Designing a nanobody against a Hymenobacter N-acetyltransferase

An arginine projected from an alanine-rich helix of the target, an N-acetyltransferase from Hymenobacter, placing a long, charged side chain beside an otherwise low, nonpolar surface. Every structure and outcome described here was computed, so calling an edit beneficial or deleterious reflects a prediction and no measured affinity.

Target sequence: MLTQICRRRSPAAPQTPPFVLQPPTNQSLPMSIQHDSAAHRFTATQPEGTGELVYELPKTGVIDFVHTFVDEALRGQGVADELARAGLAYARAQHLKARTTCSFMASFAQRHHAEYADVLAA

Starting nanobody: QVQLQESGGGLVQAGGSLRLSCAASGSTFSTYTRTWYRQAPGKQREWVATMINGRITLYASSVEGRFTLSRDNAKNTVYLQMNSLKPEDTAVYYCNLVVDARHYWGQGTQVTVSS

This is the structural model for those sequences.
């Protein structure tokens, strides 16, 4: 009977860069978020990569955030949080009730419930 | 108590420009979400543009590339620069501020674009 030998991973996995923030001023634009309403998607674009928040419109008056993805190079920079804020601000602006099928969005909505109670579905 | 005051509306020729202001008073809410809506006669209120936490801007497709949000935190004011105005932009423009899911509204400012 052959015993499988697991190779140890390289001990020096690259760390995500710890610094992400610029001072927020009009002259220092840290992040571009675009909304493609035909594709039901918000995209954050940086030189290092992208993040996305995907939604569905399951019925009139309801938006459901179903998927969140952030490239590894952008992790630790608050990109997913900014995508969540853009999505919920859009829901508010369009008078939609938001559902959070995506687990990241559900966690975000729980952490920020007081701020978004007007748009979150019960 | 939070109060919002819009200003800067008026009559302008098609192709012209206006800058609307939304000043908040009663507290320091310079970083909260501000939204512009508009309502034309006989139509439902329409979202125009949103500034999130003073940093991120979103625009309705009908105004993207023509309208630009900016802010002056010292005056607790958000601006809507409206360029290349069309008769279809004629409406009462309302500013909205959201604090902890509570909405505050201004009285509105009339924008009229003549051809």

Residues are numbered sequentially along each chain, without an antibody numbering scheme. The arginine was target Arg92, and the nanobody's CDR3 lay against it and the nearby Ala117 and Asp118. CDR2 covered the helix from Glu82 to Ala89, while framework residues Tyr37 and Trp47 met target Ala93. Each step edited the best design so far and was compared with it.

Step 1. Ile52→Tyr in CDR2 was predicted to be strongly deleterious. The isoleucine had packed against target Arg85, Ala86 and Ala89, whereas the variant could not be placed reliably. A large aromatic ring probably did not fit so close to the helix.

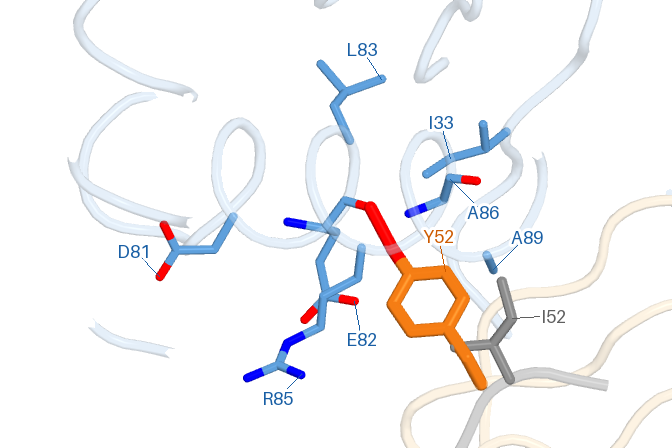
Ile52→Tyr near target Arg85, Ala86 and Ala89, with the old side chain gray, the new one orange and target residues blue. Throughout, dashed lines are the polar contacts of just the one model drawn; the text counts only contacts that most of the models share.

Step 2. With Thr57→Asn and Leu58→Tyr in CDR2, the modelled interface deteriorated sharply. Thr57 had only grazed target Ile33, while Leu58 had rested on target Ala86. Disturbing the leucine's fit seemed the likelier cause, but the edits were not separated and no dependable pose emerged.

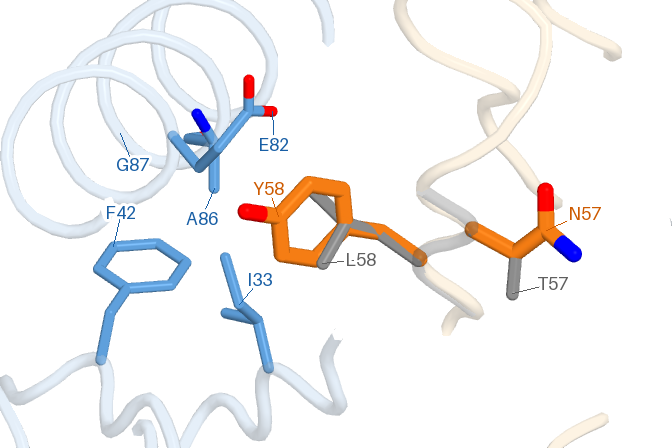
Thr57→Asn and Leu58→Tyr, overlaid on the earlier pose, near target Ile33, Phe42 and Ala86.

Step 3. Val98→Glu and Ala101→Arg in CDR3 were predicted to impair binding severely. Val98 had lain against target Arg92, and Ala101 against target Ala117 and Asp118. The new charges looked complementary to those neighbours, yet the variant's position was uncertain; perhaps one or both sites lacked room for a longer side chain.

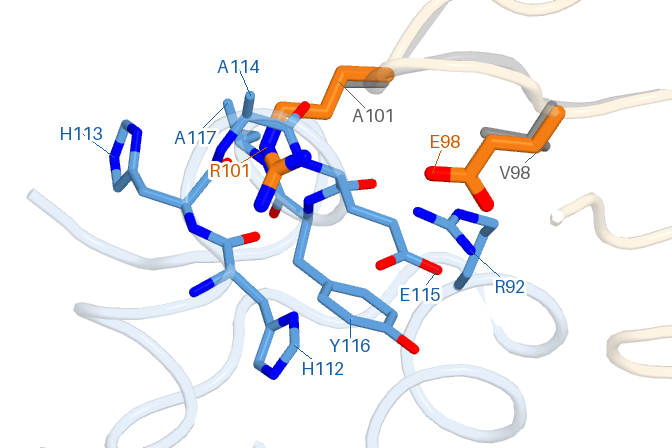
Val98→Glu and Ala101→Arg, overlaid on the earlier pose, near target Arg92, Glu115 and Ala117.

Step 4. Leu58→Val alone was predicted to be deleterious, though less drastically, and also left the pose unresolved. Valine is hydrophobic but shorter and branched nearer the backbone, so it may have failed to reproduce the leucine's fit against target Ala86.

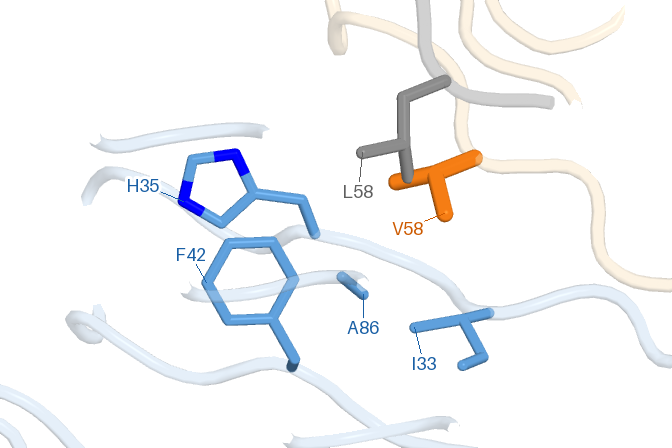
Leu58→Val near target Ile33, Phe42 and Ala86.

Step 5. The modelled interface deteriorated greatly with Ala101→Asp, and no trustworthy complex was obtained. The edit put a carboxylate where a methyl group had met target Ala117 and Asp118. Charge repulsion was plausible, although a need for a small, uncharged residue would also accommodate step 3.

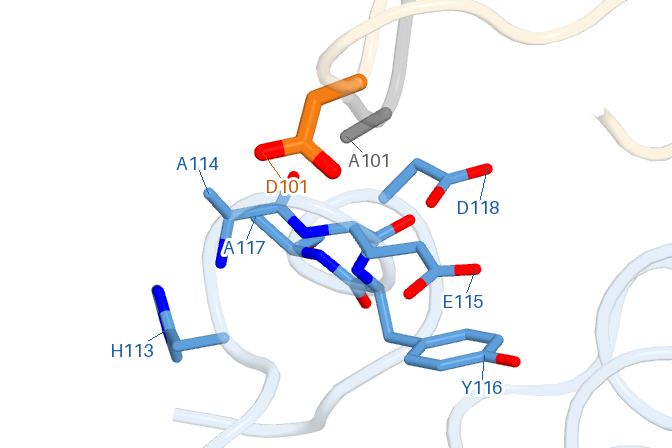
Ala101→Asp, overlaid on the earlier pose, near target Glu115, Ala117 and Asp118.

Step 6. Val98→His was predicted to be highly deleterious. The valine's packing on target Arg92 gave way to an unsettled pose, suggesting that a compact hydrocarbon suited this spot better than a larger, polar ring.

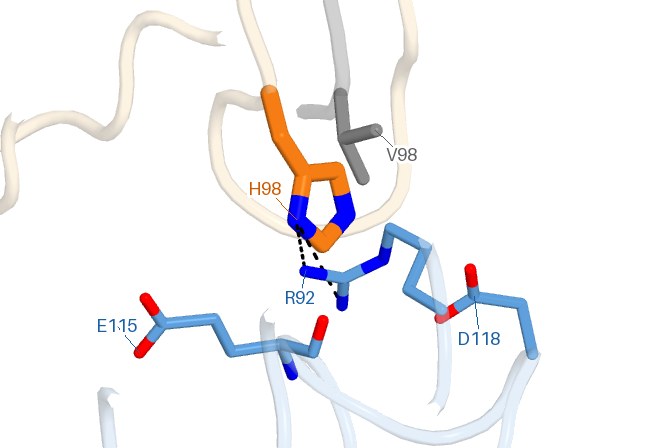
Val98→His near target Arg92, Glu115 and Asp118.

Step 7. Ile56→His in CDR2, together with Val98→Met, was predicted to impair binding substantially. Ile56 had contacted target Ile33 and Glu82, and Val98 target Arg92. Either added polarity at 56 or added length at 98 could have been responsible, and the model was too uncertain to distinguish them.

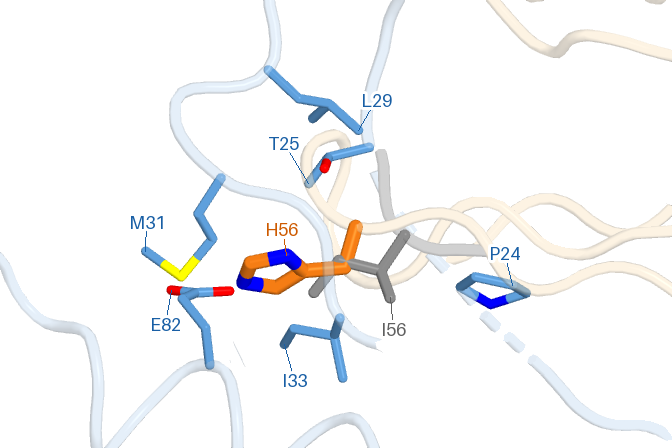
Ile56→His near target Met31, Ile33 and Glu82.

Step 8. Under Arg55→Lys in CDR2 and Asp100→Gly in CDR3, the modelled interface deteriorated steeply, leaving no reliable pose. Arg55 had formed a salt bridge with target Glu82, while Asp100 had merely brushed target Ala114 and Glu115. Lysine preserved the charge and glycine may have loosened the loop, but the contacts did not identify a cause.

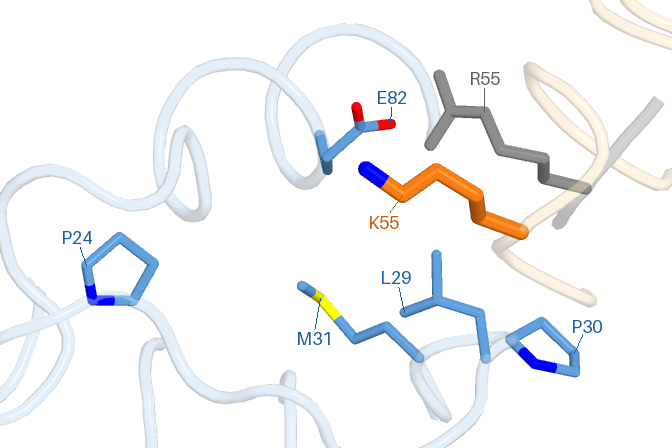
Arg55→Lys near target Pro30, Met31 and Glu82.

Step 9. Arg55→Val with Leu58→Gly was predicted to be very deleterious. The pair removed both the charge facing target Glu82 and the side chain covering target Ala86. Either loss might explain why this variant found no clear position. None of the edits up to this point was retained.

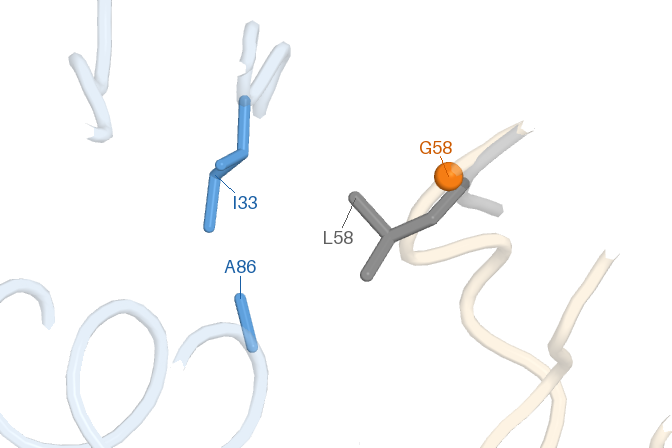
Leu58→Gly, overlaid on the earlier pose, near target Ile33 and Ala86.

Step 10. Thr50→Ile in CDR2 was predicted to improve binding greatly. Threonine had scarcely reached target Ala89 and Ala93, whereas isoleucine packed against Ala89. Exchanging a hydroxyl for more hydrocarbon presumably filled a gap above the alanines. This became the best design so far.

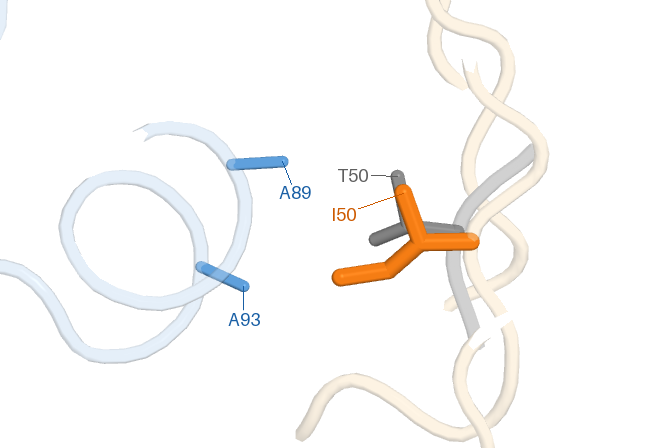
Thr50→Ile near target Ala89 and Ala93.

Step 11. Gly54→Tyr in CDR2 was predicted to be neutral. Neither residue made a lasting contact with the target, which probably explained why the bulk was tolerated. Nanobody Trp47 gained packing on target Gln94, and Ala101 a backbone hydrogen bond to target Glu115, without net benefit. Glycine was kept.

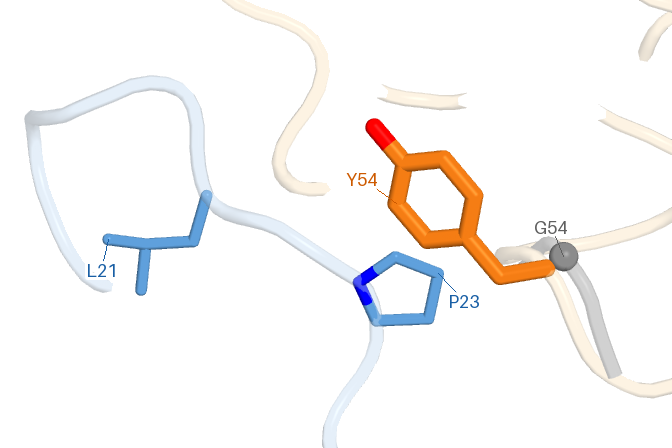
Gly54→Tyr near target Leu21 and Pro23.

Step 12. With Arg55→Lys and Ile56→Val, the modelled interface improved, and both edits were carried forward. Arg55 had made a salt bridge to target Glu82 and a backbone hydrogen bond to target Met31; Lys55 only skimmed target Pro30 and Glu82. Val56 kept the contact with target Ile33 but lost Glu82. Elsewhere, Leu58 left target Ile33 and Ala101 gained a backbone hydrogen bond to target Glu115. These changes did not readily explain the gain, and neither edit could be credited alone. Lysine's tolerance here did, however, cast suspicion on Asp100→Gly in step 8.

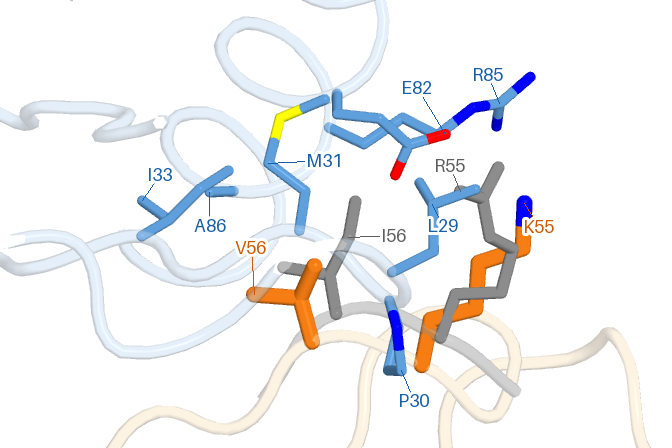
Arg55→Lys and Ile56→Val near target Pro30, Met31, Ile33 and Glu82.

Step 13. His103→Arg in CDR3 left the modelled interface about as good as before. Both residues packed on target Arg92, and a hydrogen bond to target Asp118 became a salt bridge. That attraction may have been offset by the new positive charge beside Arg92 and by Ala101 losing contact with target Ala117. Histidine stayed.

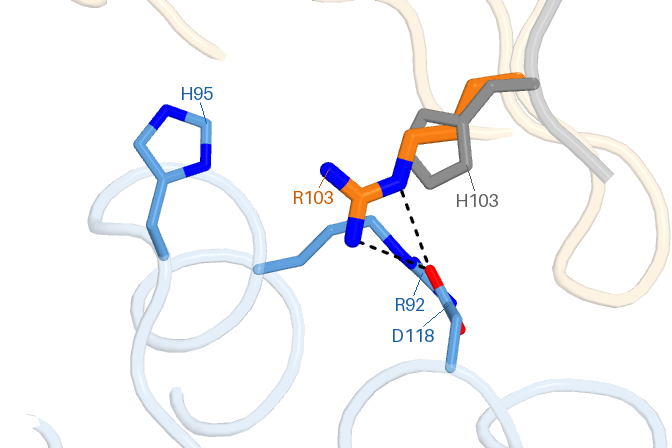
His103→Arg near target Arg92 and Asp118.

Step 14. Thr33→Glu in CDR1 was predicted to be beneficial. The threonine had made no persistent contact, but the longer glutamate lay across target Ala89 and formed a salt bridge with target Arg92. This apparently outweighed a lost hydrogen bond between nanobody Trp47 and target Gln94, and the variant became the best design so far.

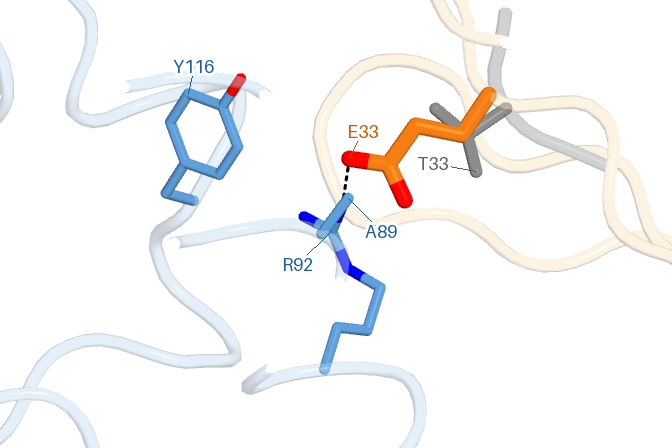
Thr33→Glu near target Ala89, Arg92 and Tyr116.

Step 15. Val56→Thr was predicted to be neutral and was not adopted. Valine, which now touched target Glu82 as well as Ile33, gave way to a threonine touching only Ile33. Their similar branched shape probably preserved the packing that mattered.

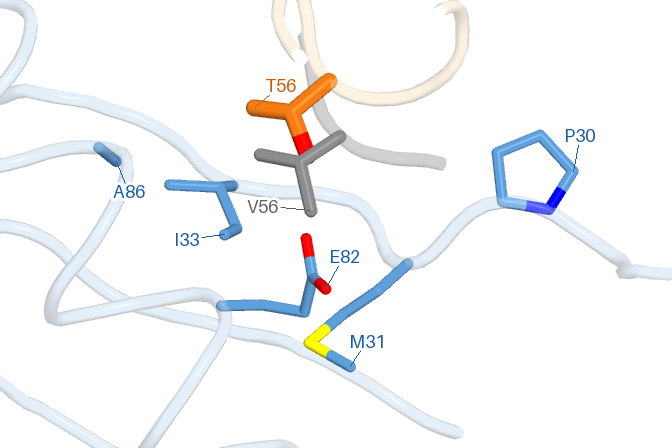
Val56→Thr near target Ile33 and Glu82.

Step 16. Lys55→Tyr and Val98→Trp were together predicted to impair binding. Lys55 had by now formed a salt bridge with target Glu82. Tyrosine hydrogen-bonded to that residue and the Met31 backbone, and packed on target Pro24, Pro30 and Glu82. At 98, tryptophan kept the contact with target Arg92 and added Asp118. However, the nanobody shifted: Leu58 left target Ala86, Ala101 left target Asp118, and His103 lost its hydrogen bond to Asp118. The rings seemed to gain contacts at the expense of the overall fit, and both were discarded.

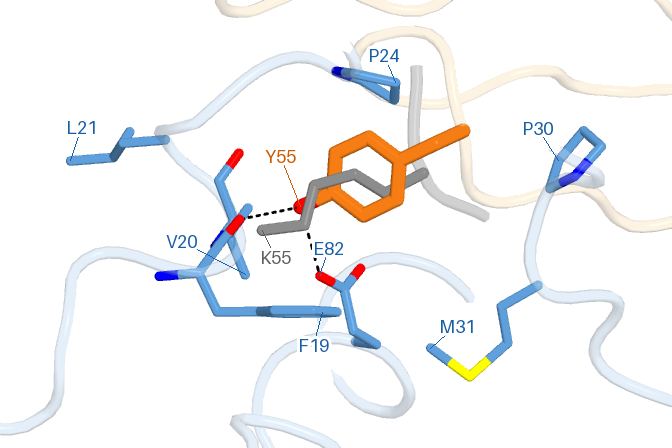
Lys55→Tyr near target Pro24, Pro30, Met31 and Glu82.

Step 17. With Glu33→Ala and Ala101→Pro, the modelled interface deteriorated severely, and the variant was set aside without a credible pose. Alanine could not maintain the salt bridge to target Arg92, while proline may have distorted CDR3 where it had met target Asp118. Their separate shares remained unknown.

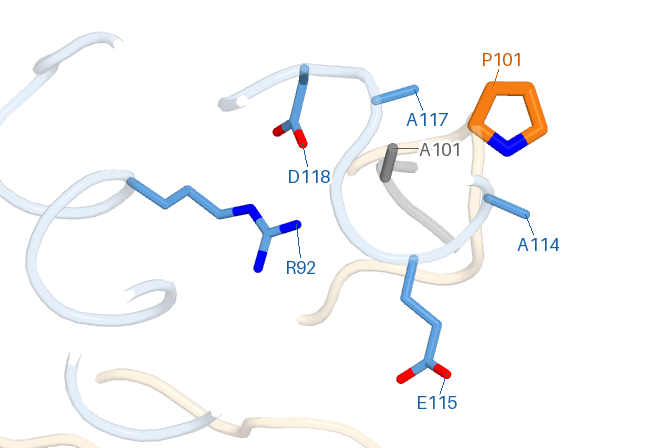
Ala101→Pro, overlaid on the earlier pose, near target Glu115, Ala117 and Asp118.

The best design overall came from step 14 and carried Thr33→Glu, Thr50→Ile, Arg55→Lys and Ile56→Val. Its interface was modelled with confidence and predicted to be far better than the starting one.

Final nanobody: QVQLQESGGGLVQAGGSLRLSCAASGSTFSTYERTWYRQAPGKQREWVAIMINGKVTLYASSVEGRFTLSRDNAKNTVYLQMNSLKPEDTAVYYCNLVVDARHYWGQGTQVTVSS

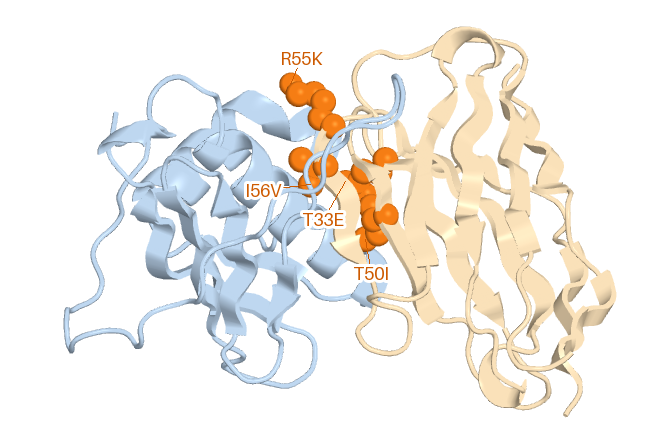
The final complex, with the target pale blue, the nanobody pale orange and side chains differing from the start as orange spheres.

For this target, the predictions favored closely fitted hydrophobic side chains over the helix: nanobody Ile50 on Ala89, Ile52 on Arg85, Ala86 and Ala89, and Leu58 on Ala86, extending to target Ile33 and Phe42. Framework Trp47, never varied, covered target Tyr90, Ala93 and Gln94. Target Arg92 was best met by an acid at nanobody position 33 and a compact valine at 98. Target Glu82 was paired with a positive residue at 55, beside a small branched residue at 56. Near target Asp118, the models favored alanine at 101 and a hydrogen-bond donor at 103.

The predictions argued against an aromatic ring at 52, a shorter side chain at 58, histidine at 98 and an acid at 101. Other replacements at 58, 98 and 101 also fared poorly, though only in combination with a second edit. The modelled gains from single edits came where a threonine had barely reached the helix, or missed it, and a longer side chain of suitable chemistry closed the gap.